Designing an antibody Fv against dynein light chain

The target, dynein light chain from Eumetazoa: MADEEAGKEGEKKIVHVYPLVKHTDMNEEMRIEAIELSITACEKYSSNYEHAAKIIKENMDKKFGIYWHVVVGEGFGFEVSYETENILYLFFAGNLAIVLWKCS

The starting Fv, numbered sequentially along each chain: VH: EVQLQQSGPELVKPGASVKISCKASGYTSKSDITNWVKQSHGKNLEWIGLILPYLDSTRYNQKFKGKATLTVDKSSRTAYMELLSLTSEDSAVYYCARGTIENPKFDVWGAGTTVTVSS VL: DIQMTQTTSSLSASLGDRVTISCRASQDINNALHWYQQKPDGTVNLLIFYASNLQSGVPSRFSGSGSGTDYSLTISNLEQEDIATYFCQQAFVLPLTFGGGTKLEIK

Modelled complex:
């Protein structure tokens, strides 16, 4: 069964969005991987921000070493300490913010 | 500077297929995305889809699924678009345009490829 | 799909004029809006990205403004080389969509 989560309005298409990258200091390879991962996770779990964040974190840990942290949500501010060259801040679908960073 | 060189004009029969190319030259990066845009009936611009070669990722405008197929030859840095089962409605100028995964603006455009479908 | 509307399809102005071209989105696109210039020979250039940022190499007489659903491109001190058709494009959601264009002519 597709685990597609339909609203009460009947069938809804998942609208694919292109991110607006607000800030990153990642190297080229990490940046491309992290952005694509963020896009695909949010497309797949568009109704479950916590699960999207978990998937992003787990895959970043596997590929780029542990201690990644991920926030997915709307209407928040943030300020974090992070290891240089290991932050990505982007907006998905206009008001969905995604922040991921590495810090032990 | 990046430049996009598109293949020349095509005159084709209805029902045939055509494959047009877009070769990137100059300074490029792994984050580059090739977009394809159709301009028909004078002025109307329609986004067809995009391809990100580094991750073998494509995305299509649903309107063009089944009509257009996007591929890339990474070694030659050449993107291709194949149009199937051509009709007169496919007569248009087709552009390739560059964006990046970080910034999807189309900052470099090819010169366009005119496709004319005639009996 | 997000519909982009440029209500003015053709605009006539004199050299030196200030012209404003409007673009409206069918929903809030959070400044994810780009402006392109298509010259009569078909050449397409990016002018403005993310509503108000001037692309490198574009003359400063071009500027963009707006937010939400309503956006504008302003050309101050109009020059002969500005004869072109101007398109807005949203880059907020796929499919990417363009406005219908505004053809600028010098009278």
């Amino acid at each position: 069964m597709a685990d597609e989560e339909a609203g009460k309005e009947g069938e809804k298409k998942i609208v694919h969005v292109y991110p607006l990258v607000k800030h990153t200091d990642m190297n080229e390879e990490m940046r491309i991987e992290a952005i694509e991962l963020s896009i695909t996770a949010c497309e797949k779990y568009s109704s479950n921000y916590e699960h999207a964040a978990k998937i992003i974190k787990e895959n970043m840990d596997k590929k780029f070493g542990i201690y990644w942290h991920v926030v997915v949500g709307e209407g928040f501010g943030f300020e974090v300490s992070y290891e240089t060259e290991n932050i990505l801040y982007l907006f998905f679908a206009g008001n969905l913010a995604i922040v991921l960073w590495k810090c032990s | 500077e990046v430049q996009l060189q598109q293949s020349g004009p095509e005159l084709v029969k209805p029902g045939a297929s055509v494959k047009i190319s877009c070769k990137a030259s100059g300074y490029t990066s792994k984050s580059d995305i090739t977009n394809w845009v159709k301009q028909s009936h004078g002025k109307n611009l329609e986004w067809i889809g995009l391809i990100l070669p580094y991750l073998d990722s494509t995305r299509y405008n649903q309107k063009f699924k089944g009509k257009a197929t996007l591929t890339v030859d990474k070694s030659s840095r050449t993107a291709y678009m194949e149009l199937l089962s051509l009709t007169s409605e496919d007569s248009a100028v087709y552009y390739c345009a560059r964006g990046t995964i970080e910034n999807p603006k189309f900052d470099v455009w090819g010169a366009g490829t005119t496709v004319t479908v005639s009996s | 799909d997000i519909q982009m509307t440029q209500t003015t399809s053709s605009l006539s102005a004199s050299l030196g004029d200030r012209v404003t071209i409007s673009c409206r989105a069918s929903q809030d696109i959070n400044n994810a809006l780009h402006w392109y210039q298509q010259k009569p020979d078909g050449t397409v250039n990016l002018l403005i990205f993310y509503a108000s940022n001037l692309q490198s190499g574009v003359p400063s007489r071009f500027s963009g403004s707006g937010s939400g659903t309503d956006y504008s491109l302003t050309i101050s001190n109009l020059e002969q080389e500005d004869i072109a058709t101007y398109f807005c494009q949203q880059a907020f959601v796929l499919p990417l969509t363009f406005g219908g264009g505004t053809k600028l002519e010098i009278k």

All structures and binding outcomes here came from computed models, not from measurements.

The first variant combined heavy-chain T100D and P104I in CDR-H3 with light-chain L94R in CDR-L3. T100 had grazed target Y18, P104 rested against it, and L94 made a backbone hydrogen bond with target H16. Predicted binding was equivalent to the starting design's, so that stayed the incumbent. R94 formed a salt bridge with target E43, perhaps offsetting the lost Y18 and H16 contacts.

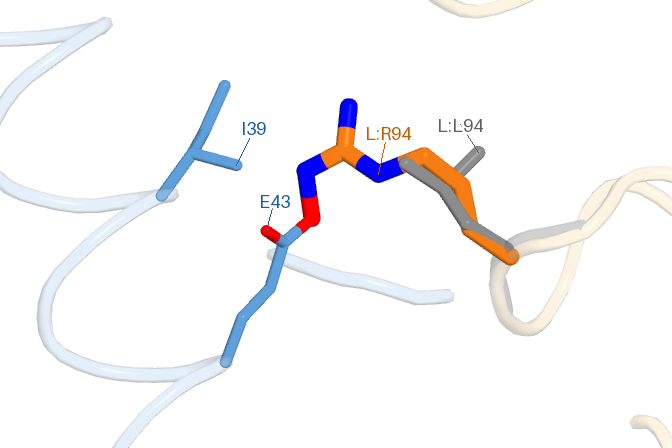
Light-chain L94R near target I39 and E43, with the old binder overlaid on the new pose (old side chain gray, new orange, target blue). Only one of the repeated predictions is pictured each time, with dashes for its possible hydrogen bonds; the text counts only contacts that most of the models share.

Heavy-chain S57N, in CDR-H2, replaced a serine hydrogen-bonded to E36 on the target's helix. It had no effect on predicted binding. Asparagine kept that bond and added one to target Y18, but exposed hydrogen bonds often gain little over bonds to water.

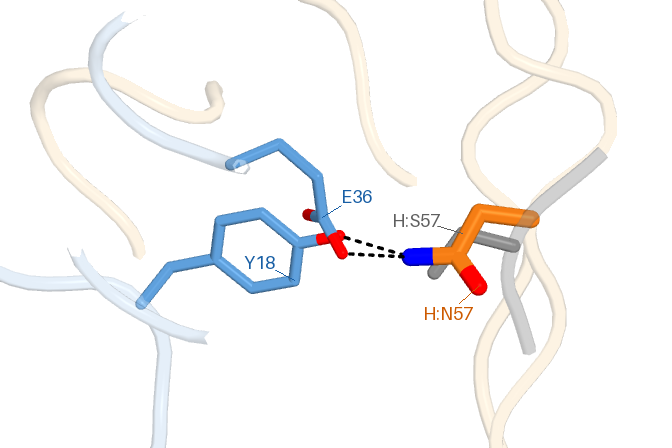
Heavy-chain S57N with target Y18 and E36.

Heavy-chain I33V (CDR-H1) and E102D (CDR-H3) shortened residues touching target Y18 and R31, respectively. The pair was predicted to make no difference to binding. V33 lost its contact, while D102 kept the salt bridge to R31, suggesting that either acid could serve.

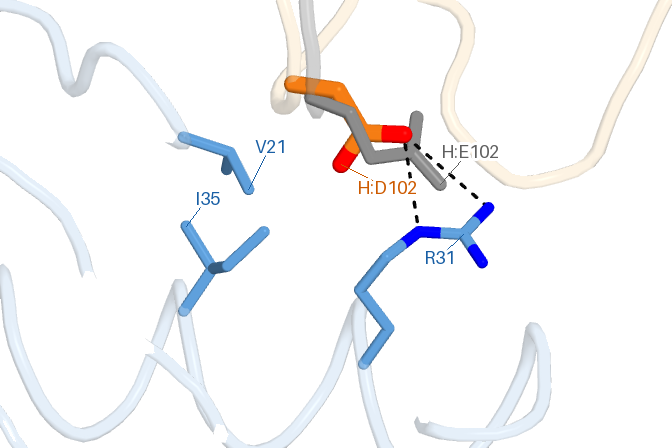
Heavy-chain E102D with target V21, R31 and I35.

Heavy-chain S31D and Y54H changed two neighbors of target I32, while light-chain F92P replaced a CDR-L3 ring lying against target A93 and G94. The computed verdict was strongly detrimental. No reliable complex emerged, so blame could not be assigned, although a charge beside hydrophobic I32 and a proline's backbone restraint were both plausible problems.

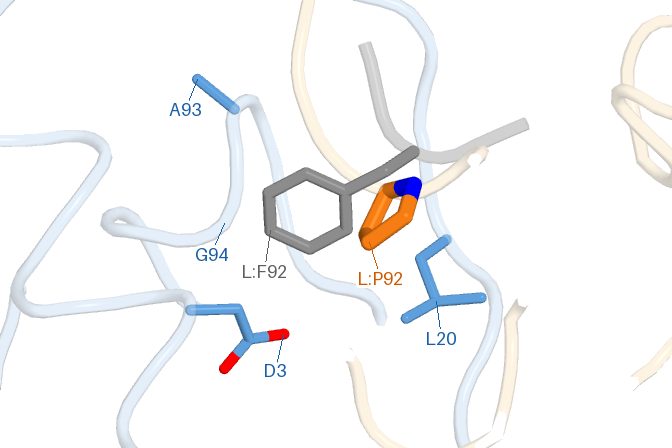
Light-chain F92P with target D3, L20, A93 and G94.

Heavy-chain S57W came with light-chain F92T, revisiting the contacts with target E36 and A93/G94. The prediction was favorable, and this became the incumbent. W57 lay against target I39, T92 formed a backbone hydrogen bond with target Y18, and heavy-chain T100 and E102 gained backbone bonds to target Y18 and V21. More hydrophobic burial and closer backbone pairing may have outweighed some lost helix contacts, but neither change could be credited alone.

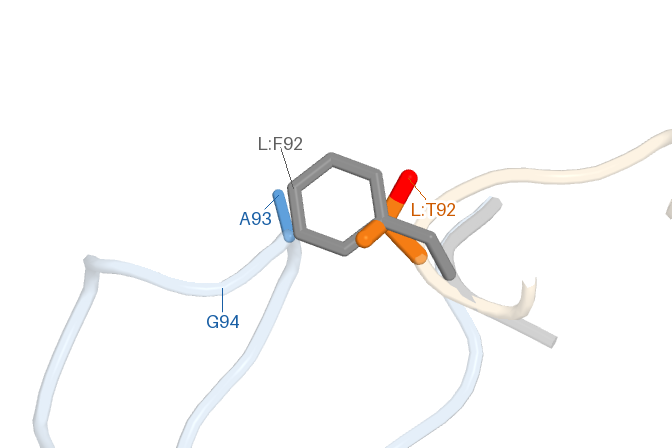
Light-chain F92T with target A93 and G94.

Light-chain N30S, L94Y and L96P altered a CDR-L1 contact with target G94 and two CDR-L3 leucines along target H16 and Y18. The variant was expected to come out level with the incumbent. The replacements preserved those contacts and Y94 added target V17, possibly balancing the loss of heavy-chain T100's bond to Y18.

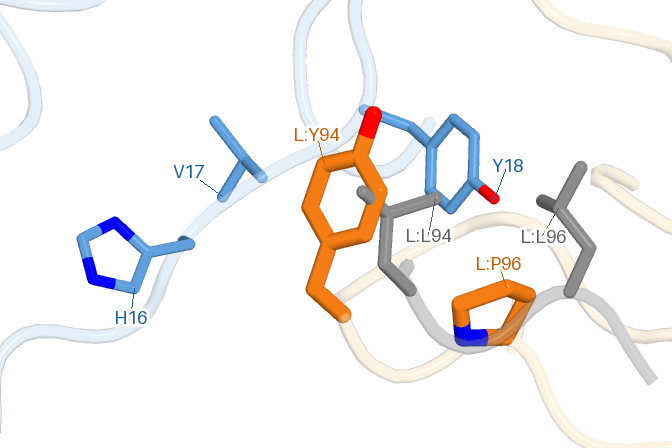
Light-chain L94Y and L96P with target H16, V17 and Y18.

Light-chain L94Y and L96P were then applied to the same leucines without N30S. They yielded a binder predicted to match the incumbent. Y94 again reached target V17 and the T100 bond again disappeared, so N30S had apparently mattered little.

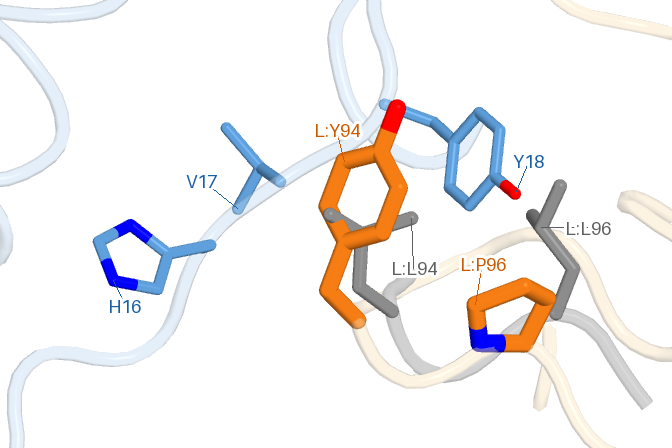
Light-chain L94Y and L96P beside target H16, V17 and Y18.

Heavy-chain L50F enlarged a CDR-H2 residue touching target Y18, and N103I replaced a CDR-H3 residue skimming Y18 and P19. Together they left modeled binding essentially unchanged. F50 still met Y18 and I103 remained peripheral, so the added hydrophobic bulk seemingly found little to bury.

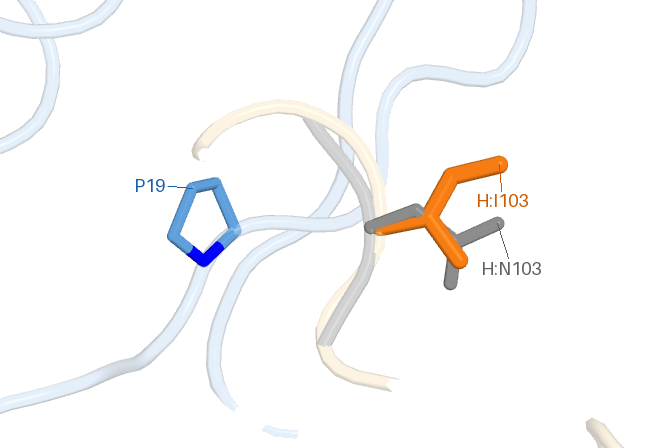
Heavy-chain N103I with target P19.

Heavy-chain R59T removed a CDR-H2 arginine that hydrogen-bonded to target H16 and formed a salt bridge with E43. It was predicted to impair binding severely. Threonine made no lasting contact, and light-chain T92 lost its backbone bond to target Y18. Arginine's reach and charge likely helped hold the wider interface together.

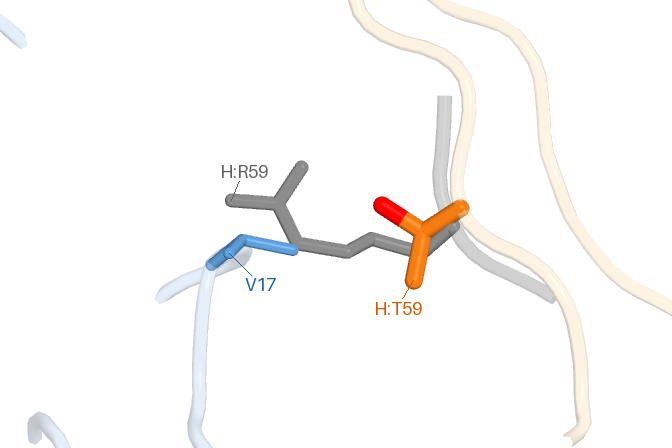
Heavy-chain R59T near target V17, with the old binder overlaid on the new pose.

Heavy-chain Y54P, R59Y and I101Y changed that arginine along with residues touching target I32 (Y54) and I35 and I39 (I101). The modeled result was highly detrimental, with no trustworthy binding arrangement. Losing R59 might have been enough, leaving the other two changes unresolved.

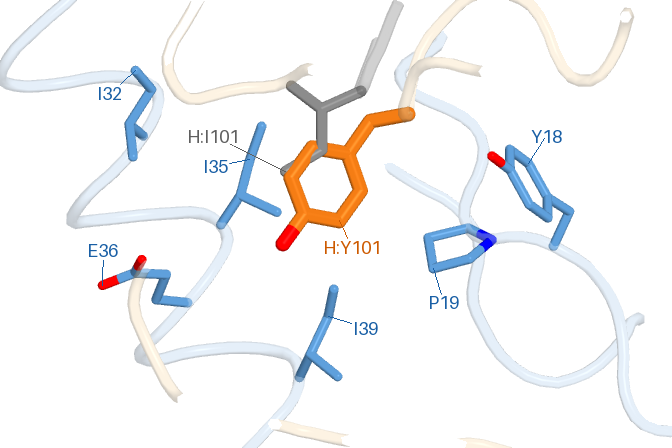
Heavy-chain I101Y with target Y18, P19, I32, I35, E36 and I39.

Tyrosines went in through heavy-chain L50Y and P104Y, both at contacts with target Y18, and light-chain V93Y, beside target V15 and A93. The prediction was very unfavorable. The complex could not be modeled reliably; three large rings may have crowded the interface, though phenylalanine had been tolerated at heavy-chain 50.

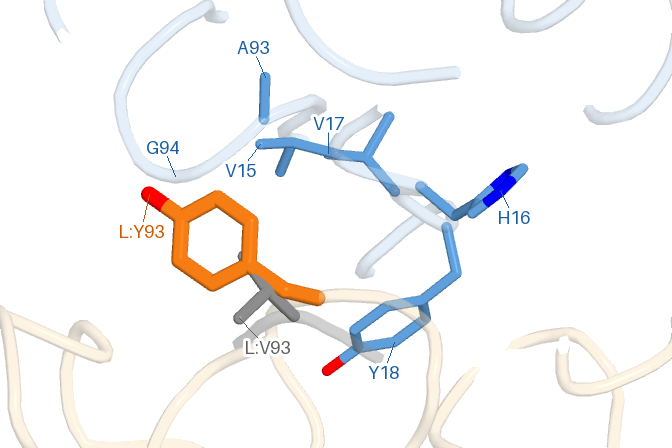
Light-chain V93Y with target V15, H16, V17, Y18, A93 and G94.

Heavy-chain Y54W and T100M joined light-chain Y50R in CDR-L2. The old residues had touched target I32, Y18 and L20, respectively. Computed binding came out level with the incumbent. W54 only brushed target E29 and I32, M100 lost contact, and R50 still lay against L20, suggesting some latitude at these positions.

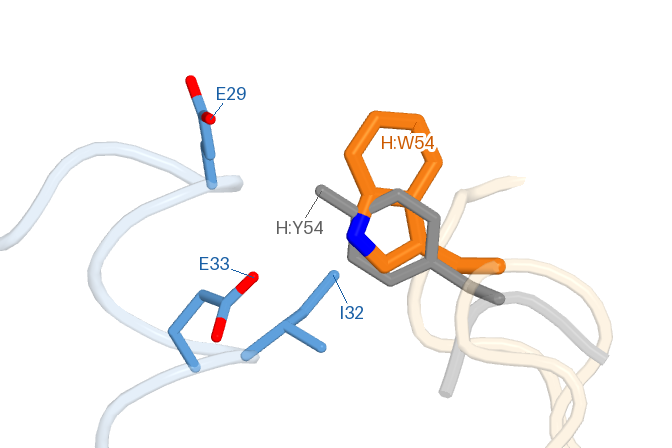
Heavy-chain Y54W with target E29, I32 and E33.

Light-chain A91P replaced a CDR-L3 alanine in marginal contact with target Y18. It yielded a predicted tighter binder, which became the incumbent. Proline's own contact was just as faint, but heavy-chain I33 now met Y18 and light-chain N30 hydrogen-bonded to the backbone of target G94. The benefit was perhaps indirect, through a stiffer loop.

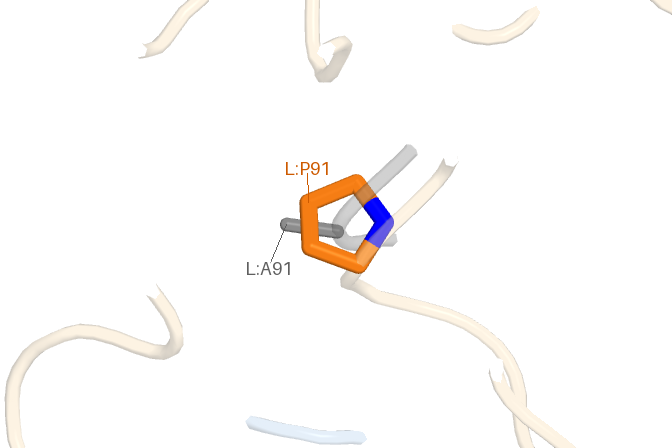
Light-chain A91P, with no target residue close enough to draw.

Light-chain V93A and L96P changed residues that now only skimmed the target, V93 at V15, H16 and A93, and L96 at Y18. The pair impaired predicted binding. P96 reached target V17 and helix contacts grew, but hydrogen bonds involving the backbone were lost at target H16, Y18 and V21, which likely cost more.

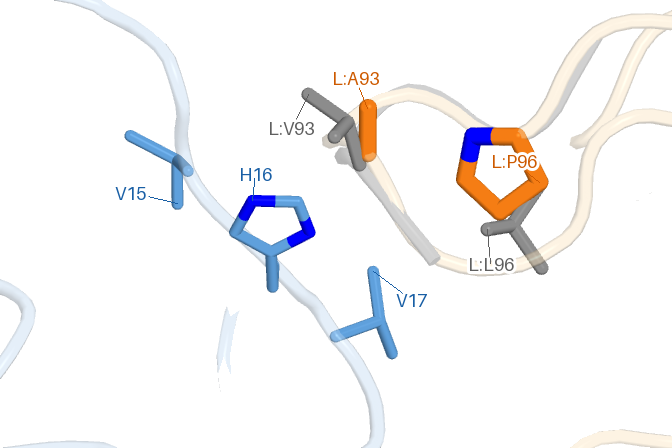
Light-chain V93A and L96P near target V15, H16 and V17, with the old binder overlaid on the new pose.

Light-chain V93A and L96P were next combined with L94Y, replacing the leucine that touched target V17 and backbone-bonded to H16. This was predicted to improve binding, and the variant became the incumbent. The pose shifted: Y94 lay against V17 without the H16 bond, and heavy-chain Y54, L55 and W57 gained contacts with target E29, E33 and E36 as several Y18 contacts went. L94Y alone separated this from the previous variant, yet L94Y with L96P had earlier been neutral, so its value apparently depended on the surrounding loop.

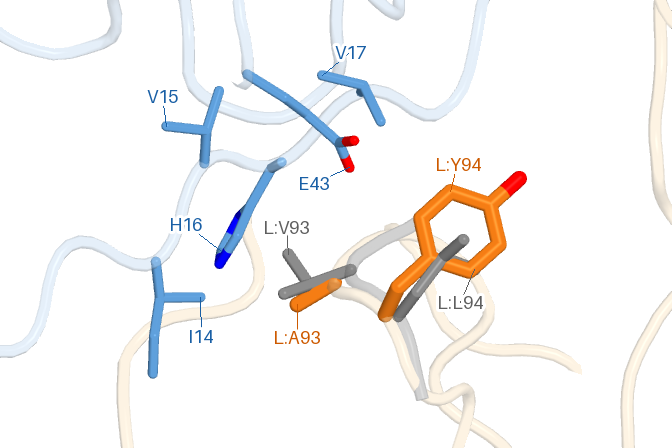
Light-chain L94Y and V93A near target I14, V15, H16, V17 and E43, with the old binder overlaid on the new pose.

Heavy-chain E102T and light-chain Y50H replaced the acid paired with target R31 and a ring lying against target Y18 and L20. The computed verdict was sharply detrimental. T102 touched target V21 and R31 without a salt bridge, and H50 only grazed L20. The tolerated D102 and R50 had each preserved the R31 or L20 interaction, so either loss could have been responsible.

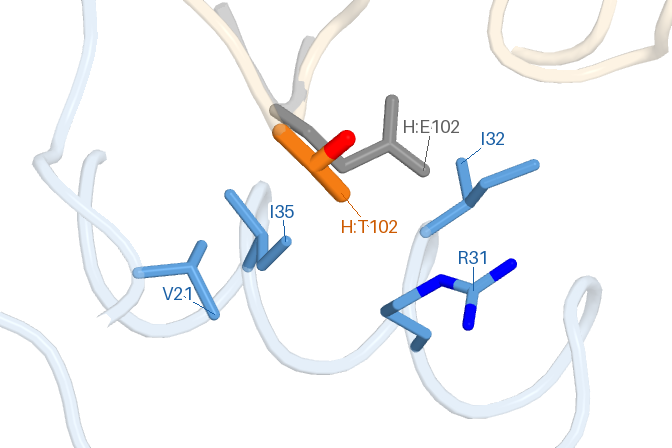
Heavy-chain E102T with target V21, R31, I32 and I35.

Heavy-chain K30T and W57T replaced a CDR-H1 lysine that touched target E28 and formed a salt bridge with E29, and the tryptophan now resting on and hydrogen-bonded to E36. The prediction was strongly unfavorable. T30 hydrogen-bonded to E28 and T57 hardly reached E36. Lost charge pairing and lost surface probably explained it, in unknown shares.

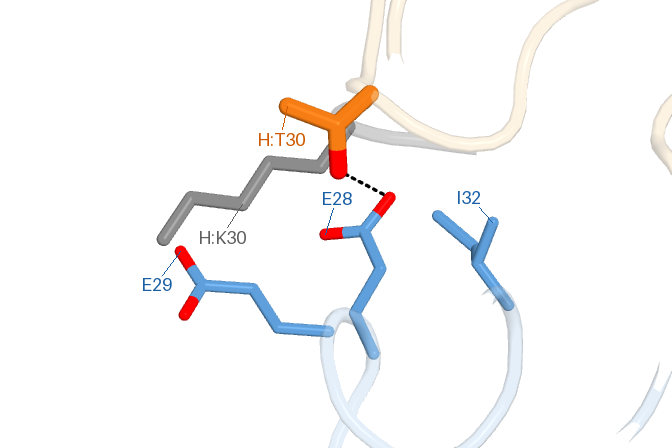
Heavy-chain K30T with target E28, E29 and I32.

The best design overall carried heavy-chain S57W and light-chain A91P, F92T, V93A, L94Y and L96P, and was predicted to bind far better than the start: VH: EVQLQQSGPELVKPGASVKISCKASGYTSKSDITNWVKQSHGKNLEWIGLILPYLDWTRYNQKFKGKATLTVDKSSRTAYMELLSLTSEDSAVYYCARGTIENPKFDVWGAGTTVTVSS VL: DIQMTQTTSSLSASLGDRVTISCRASQDINNALHWYQQKPDGTVNLLIFYASNLQSGVPSRFSGSGSGTDYSLTISNLEQEDIATYFCQQPTAYPPTFGGGTKLEIK

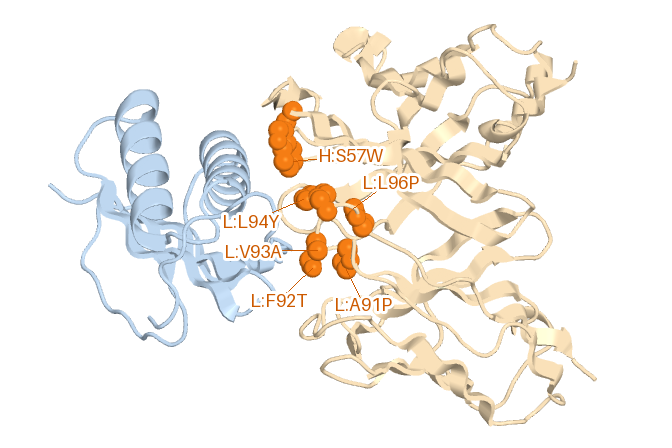
The final complex, target pale blue and binder pale orange, with side chains that differ from the start as orange spheres.

The predictions favored a binder covering both the target's helix and its H16 to L20 stretch. On the helix, that meant complementary charges: heavy-chain R59 for E43, the best-supported requirement, along with an acid at 102 for R31 and K30 for E29. Heavy-chain Y54, L55, W57 and I101 supplied aromatic and aliphatic surface over target I32, I35 and E36. On the other stretch, heavy-chain P104 and light-chain H34, Y50 and P91 surrounded target Y18, with Y50 also covering L20. The favored CDR-L3 combined prolines at 91 and 96 with small residues at 92 and 93 and a tyrosine at 94 against target V17.

The models argued against trading those charged residues for threonine, adding several bulky rings at once, or giving up backbone hydrogen bonds without compensation. They also favored judging CDR-L3 changes in combination, since the same change could accompany a loss, a tie or a gain depending on its neighbors.